# Minibinder variants against a bacterial hydroxyacid dehydrogenase

The target is a bacterial hydroxyacid dehydrogenase. Its site consists of a β-strand, the flanking helices and nearby loops.

Target sequence: MDLLGKLPCEVVSAVCKSEEETIAACRDAHAVLNTSAKITRRVIGELKDAVVICRYGIGVDTVDIPAATEHGIVVANVPDFCFDEVADTAMSLILSVPRKVHLLNAAVHKGTWNKDAAKPVHKFRGATLGIFAFGNIGRNVAKRAIPFGFRILVHDAYLTPEQVRDYPVTLVDFDTLLRESDLLTVHAPLTDETRHAFNEAAFRKMKPSAYFFNLGRGPIHDQQALTRALTEGWIAGAGLDVLEKEPPDPTDPILKLDNVVFTPHYASYTEEAYRELQLKTAQNAAAALSGKFPKYVVNPEVKATARLLARKPQ

Starting binder, 69 residues: MYFVNIRTPSGRGWKIVLLIENRDEAAEAIVILLRELGDDANNFELEPVEGVSEEELEEIRRRVEERMR

Folding the sequences together gives this model.
Amino acid sequence: MDLLGKLPCEVVSAVCKSEEETIAACRDAHAVLNTSAKITRRVIGELKDAVVICRYGIGVDTVDIPAATEHGIVVANVPDFCFDEVADTAMSLILSVPRKVHLLNAAVHKGTWNKDAAKPVHKFRGATLGIFAFGNIGRNVAKRAIPFGFRILVHDAYLTPEQVRDYPVTLVDFDTLLRESDLLTVHAPLTDETRHAFNEAAFRKMKPSAYFFNLGRGPIHDQQALTRALTEGWIAGAGLDVLEKEPPDPTDPILKLDNVVFTPHYASYTEEAYRELQLKTAQNAAAALSGKFPKYVVNPEVKATARLLARKPQ
Amino acid sequence: MYFVNIRTPSGRGWKIVLLIENRDEAAEAIVILLRELGDDANNFELEPVEGVSEEELEEIRRRVEERMR
């Protein structure tokens, strides 16, 4: 009983209690400042006094935006704190993973001075870099990639050739991106359209020598399909800042693959970006608590019915 | 997962919940938030969430007070 009460049954109960713990903590809050907790419709329905939910980040997929809007709760984010950091992290994975830096480093630490374990390694100059989503982060990746001599392909469902004309990139359809990329990096938000965009069919279209990188959101790739693709050699390897479940189950088979490098949802971090994120998140909360809309409101339709309209400055 | 309620001494301030997993991040967030809220910075209460030890809450309070000096 005691072991089961603290182990798998409690993990399922802790997920339920985690939502219940979030409700208990937040029920009478006027502002909720959130890093990674899921703020579900059920949680939002219990927030009787909250005027704002402030995200410590760009992405808002952990917050039920329609539910927040229905309850007059402003959702605020920080959309501009880490463009450089994410692009730098993307380049670090794009450069290090295909060159097997992680494997060679581990081998040297174990006393092995032998480059044969890393073969094959291919030249970057003239290789095709595919970018999935060409927003601010994707553009910053492209700018960093130019001096390496990559041929740069971009897929973005919402852009025209005119909108990318100032970049030395080629706008292509998704099928072309998949088939032609030697390195393919993901910088898309999670939407109904992007969820599992990288599924079994997608990975089967990629080159067996290709590398896949995800620095957007985990559910943009189908993790079971990706694990199979990496295990069965449909693609050569991957670099992942995100997973479908975060934190991952320690027994997840993808964690044991030698051809994958991970960072733990880390791409946005520098000391400078972290300080900016903290400051701007606090400013969003302070504005809302004073009855003012934050600079960046994720759900602007809430403005007519927002709870903060009843709050007066003290 | 850590959180803090911030309240004025009159009891008519704001309750602000920080869903932050790291103790140092929570203390820094509290300091920055108190400064953005103005002169109420000297009048805050920390309330534990179930599962937060009294030692952990006191450590966060100590870090906030050090940074506010």

The binder's second strand forms backbone hydrogen bonds along target His30 to Thr35, while its first helix lies against the target helix spanning Tyr274 to Leu289. All structures and outcomes here come from computational prediction and assessment of the interface, not from measurement. Each candidate is made from the working design, the best one so far, and compared with it.

## M1L/I16R

Binder Met1 has no steady target contact, while Ile16, on the pairing strand, rests against target Ala31 and Leu289. Replacing both is expected to hurt badly. The binder cannot be placed reliably, so its new contacts are unknown. A charged arginine probably suits this nonpolar patch poorly, though the two replacements are not separated.

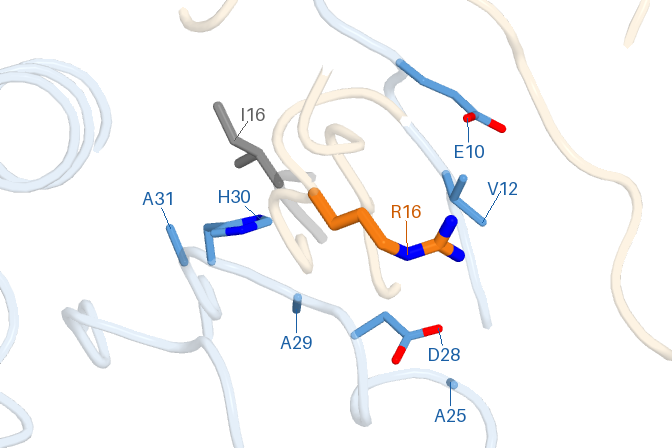
I16R near target Asp28, Ala29, His30 and Ala31, with the old side chain gray, the new one orange and target residues blue. The close-ups each come from a single predicted structure, whose polar contacts are dashed; the text goes by what most predictions agree on, which may be fewer bonds.

## I16D/V49M

Aspartate replaces the same isoleucine, and methionine replaces binder Val49, a loop residue touching target Ala25. The modelled interaction gets far weaker, and no dependable pose emerges. The cost of burying a carboxylate between target Ala31 and Leu289 is a plausible cause, although Met49 may contribute.

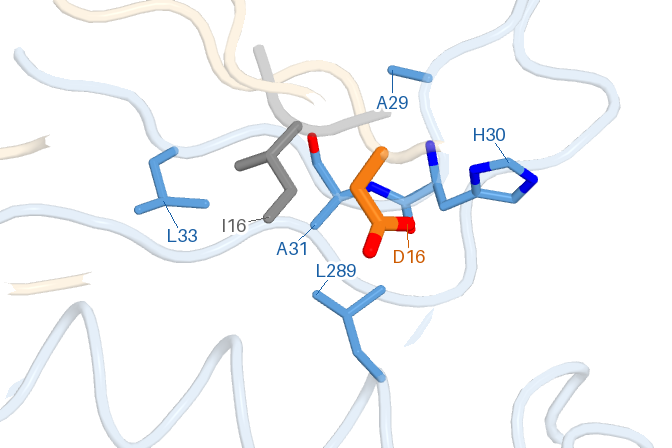
I16D, laid onto the earlier design's pose, beside target Ala31, Leu33 and Leu289.

## L19M/L33P

Binder Leu19 contacts target Cys26, Val32 and Asn34 while pairing with the target strand. Binder Leu33, in the helix, meets target Ala282. This candidate is a much poorer predicted binder, with no trustworthy placement. Proline lacks the amide hydrogen a helix needs and may distort it, but an effect of the more flexible Met19 cannot be excluded.

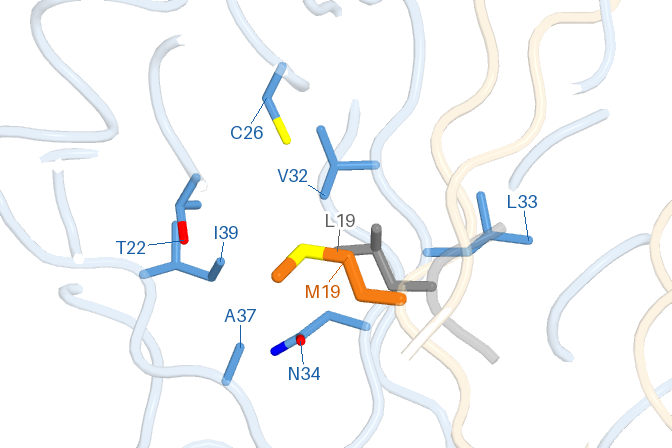
L19M among target Cys26, Val32, Asn34 and Ala37.

## W14F/E25D

Both binder side chains shrink: Trp14, on the strand against target His30 and Leu289, and Glu25, on the helix against target Tyr274. Computed binding stays about level, and the candidate is set aside. In a shifted pose, Phe14 touches target Leu289 and Arg311, and Asp25 hydrogen-bonds to Tyr274. Retaining aromatic and acidic character may make these even trades.

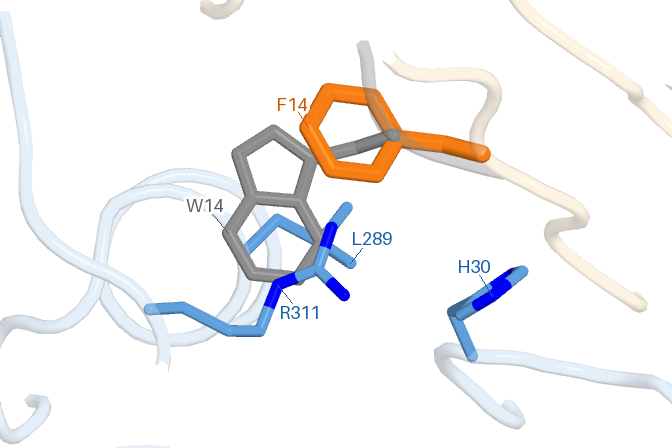
W14F with target His30, Leu289 and Arg311.

## W14A/E25T

Here alanine removes the ring that meets target His30 and Leu289, and threonine removes the charge beside target Tyr274. The modelled interaction is essentially unchanged, so the starting design stays. The pose shifts, with Ala14 keeping both neighbours and Thr25 hydrogen-bonding to Tyr274. Binder Tyr2 also gains backbone bonds to target Val11 and Val12. Either the ring and charge matter little, or the new pairing offsets their loss.

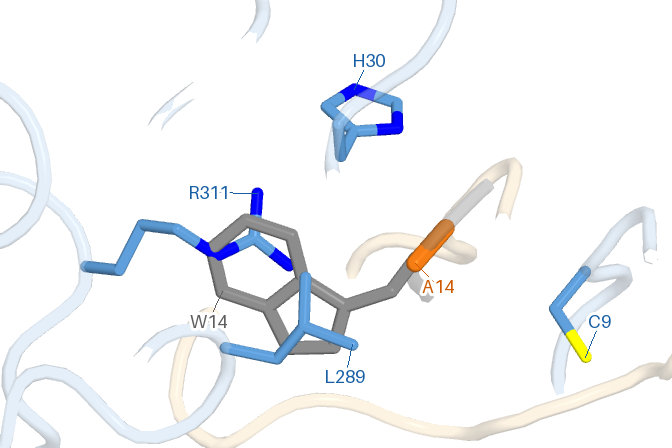
W14A near target His30, Leu289 and Arg311.

## K15S/E36K

Binder Lys15 forms a salt bridge with target Asp28 and backbone bonds with His30 and Ala31. On the binder helix, Glu36 lies against target Leu279, Ala282 and Gln283. The replacements are predicted to destabilize the complex, and the pose becomes uncertain. Serine cannot keep the salt bridge, which may explain the decline, as may the charge reversal at position 36.

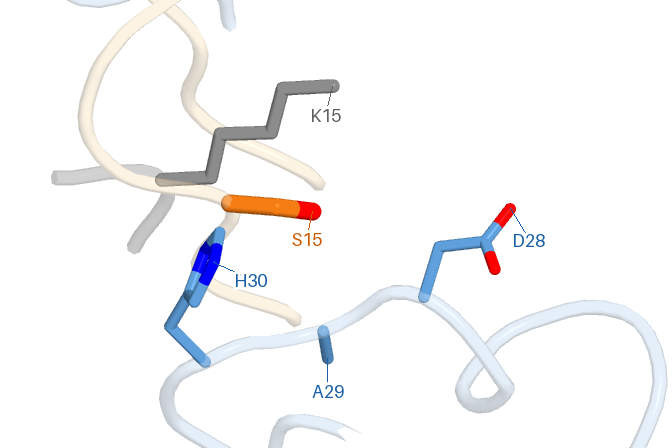
K15S beside target Asp28, Ala29 and His30.

## F3I

Phe3, on the binder's first strand, makes no consistent contact with the target. With isoleucine there, computed binding goes up sharply, and this becomes the working design.

Ile3 reaches target Ala25 in a shifted pose. Binder Glu25 gains a hydrogen bond to target Tyr274, binder Ile32 trades target Gln278 for Ala282, and binder Glu36 leaves target Leu279. The smaller, β-branched side chain suits a strand and probably lets the binder settle better as a whole.

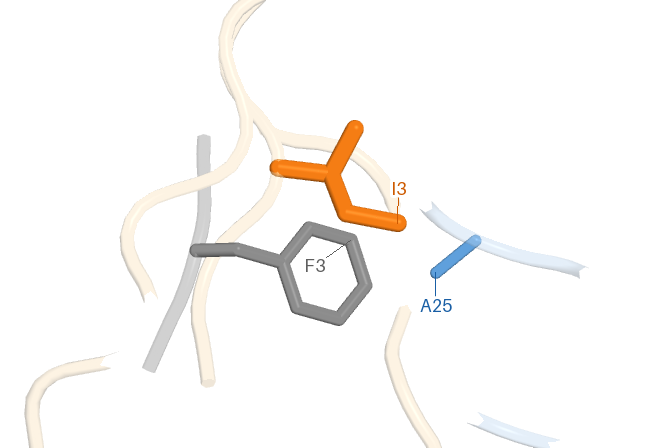
F3I beside target Ala25, with the old binder laid onto the new pose.

## I32L

Leucine replaces binder Ile32, a helix residue that now touches target Leu279 and Ala282. It is expected neither to help nor to hurt appreciably, and is not kept. Leu32 meets target Gln278 and Leu279, while binder Glu36 picks up target Ala282 but loses a hydrogen bond to Gln283. The two isomers seem to redistribute contacts without a net gain.

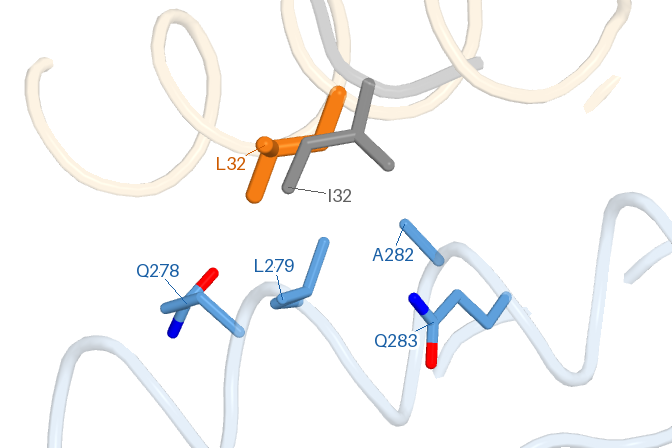
I32L against target Gln278, Leu279, Ala282 and Gln283.

## I16R/I32W

Binder Ile16, against target Ala31 and Leu289, becomes arginine, and binder Ile32, against target Leu279 and Ala282, becomes tryptophan. Computed binding drops steeply. Arg16 takes up contacts previously made by Lys15, touching target Asp28 and Ala29 and pairing with His30 and Ala31. Trp32 meets target Gln278 and Leu279. The strand appears to slip by one residue, perhaps to keep the charge out of the nonpolar patch, though tryptophan's bulk could also matter.

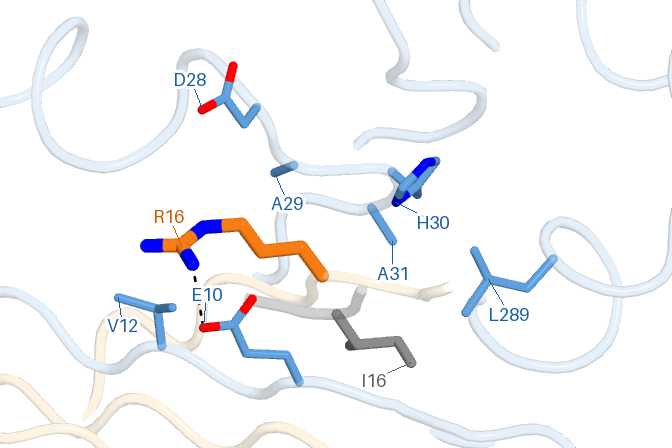
I16R with target Asp28, Ala29, His30, Ala31 and Leu289.

## G13I/I32L

Binder Gly13, on the pairing strand, only grazes target His30, while Ile32 sits against target Leu279 and Ala282. The result is a better predicted binder, and both replacements carry forward. Ile13 still only brushes His30, and Leu32 again meets target Gln278 and Leu279. Since I32L alone is neutral, the gain points to Ile13, by itself or together with Leu32. The contacts do not explain it, but replacing a flexible glycine may steady the strand.

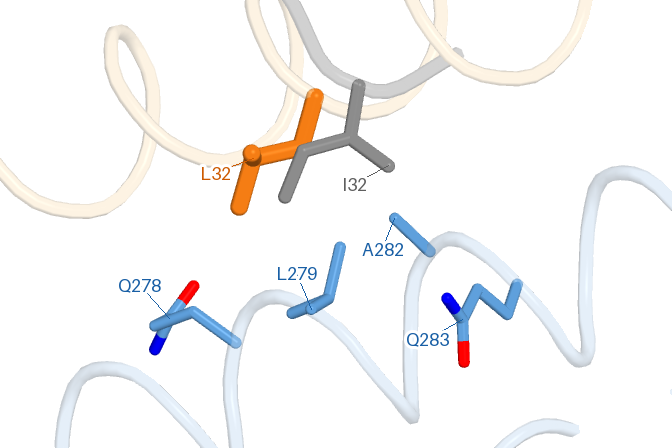
I32L beside target Gln278, Leu279 and Ala282.

## L33Q/E36D

On the binder helix, Leu33 lightly contacts target Leu33, Ala282, Ala285 and Ala286, and Glu36 rests on target Ala282 and Gln283. This pair is predicted to destabilize the complex severely. Gln33 hydrogen-bonds to the backbone of Ala282, and Asp36 moves to Ala286. That bond probably cannot repay placing an amide on a nonpolar surface, and aspartate may be too short to preserve glutamate's contacts.

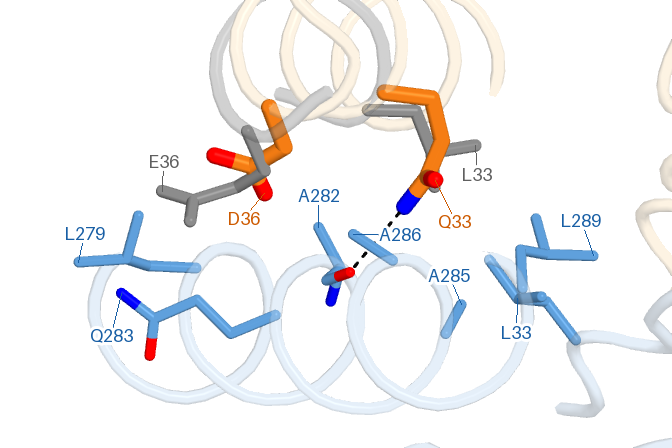
L33Q/E36D facing target Ala282, Gln283, Ala285 and Ala286.

## I20V/D39L

Two binder loop residues change: Ile20, which touches target Tyr56, and Asp39, which has no steady partner. The modelled interaction gets stronger, making this the working design.

Val20 keeps Tyr56, and Leu39 just reaches the target's terminal Gln314. Binder Ser10 gains a backbone bond with Gln314, and binder Arg12 lies against target Lys312 despite their like charges. Removing an acid may help the target's tail settle against the binder, but neither replacement is tested alone.

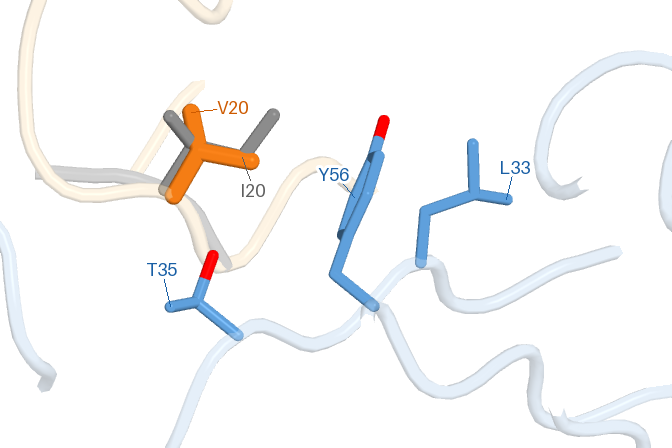
I20V near target Leu33, Thr35 and Tyr56.

## P9Q/E21I

In the binder's loops, Pro9 contacts target Gln314 and Glu21 contacts target Thr35. Replacing them leaves computed binding about where it is, and neither is retained. Gln9 makes only glancing contact with Gln314, while Ile21 takes over target Tyr56 from binder Val20. One nonpolar contact apparently substitutes for another.

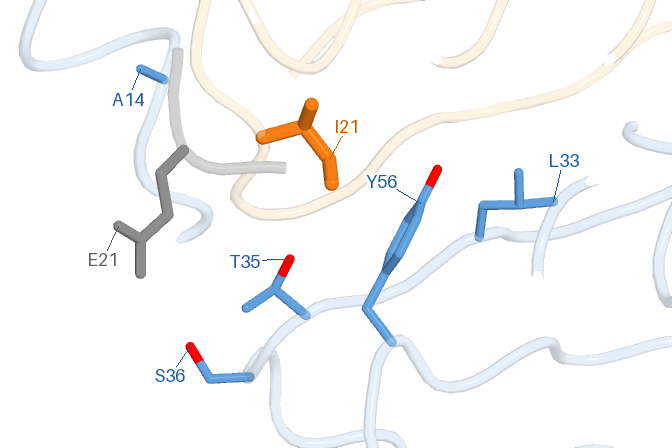
E21I with target Thr35, Ser36 and Tyr56.

## S10T/K15F

Binder Ser10 hydrogen-bonds to the backbone of target Gln314. Binder Lys15 holds its salt bridge with target Asp28 and a hydrogen bond to the backbone of Ala25. This candidate is a poorer predicted binder. Phe15 preserves the strand pairing but loses both of those interactions. Thr10 still bonds to Gln314, though without backbone pairing, and binder Pro9 and Arg12 lose contacts with the tail. Losses at either site could account for the decline.

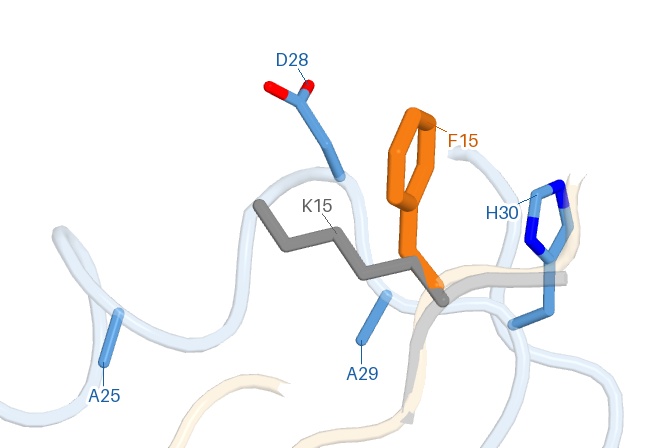
K15F beside target Ala25, Asp28, Ala29 and His30.

## The final design: F3I/G13I/I20V/I32L/D39L

The best design overall is the one reached with I20V/D39L. It is a far better predicted binder than the start, and its interface is modelled with confidence.

Final sequence: MYIVNIRTPSGRIWKIVLLVENRDEAAEAIVLLLRELGLDANNFELEPVEGVSEEELEEIRRRVEERMR

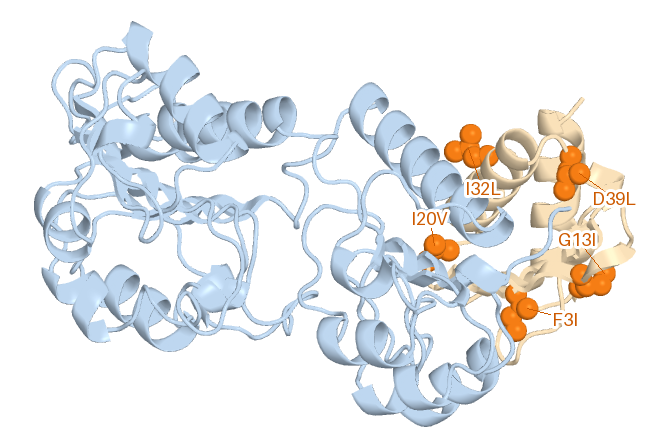
The whole final complex, with the target pale blue, the binder pale orange and side chains that differ from the start as orange spheres.

## What this target wants

The predictions favor a binder strand paired with target His30 to Thr35, carrying nonpolar side chains at positions 16, 17 and 19 and lysine at 15 beside target Asp28. Isoleucine at binder position 3 gives the clearest single gain. Isoleucine at 13, and valine at 20 with leucine at 39, are favored in the combinations tried. On the binder helix, the models support leucine or isoleucine at 32, leucine at 33 facing the target's alanines, and glutamate at 36. Binder positions 9, 14, 21 and 25 appear more tolerant.

The predictions argue against a charge at binder position 16, proline or a polar residue at 33, and giving up Lys15 or Glu36, although each of these cautions rests on paired replacements.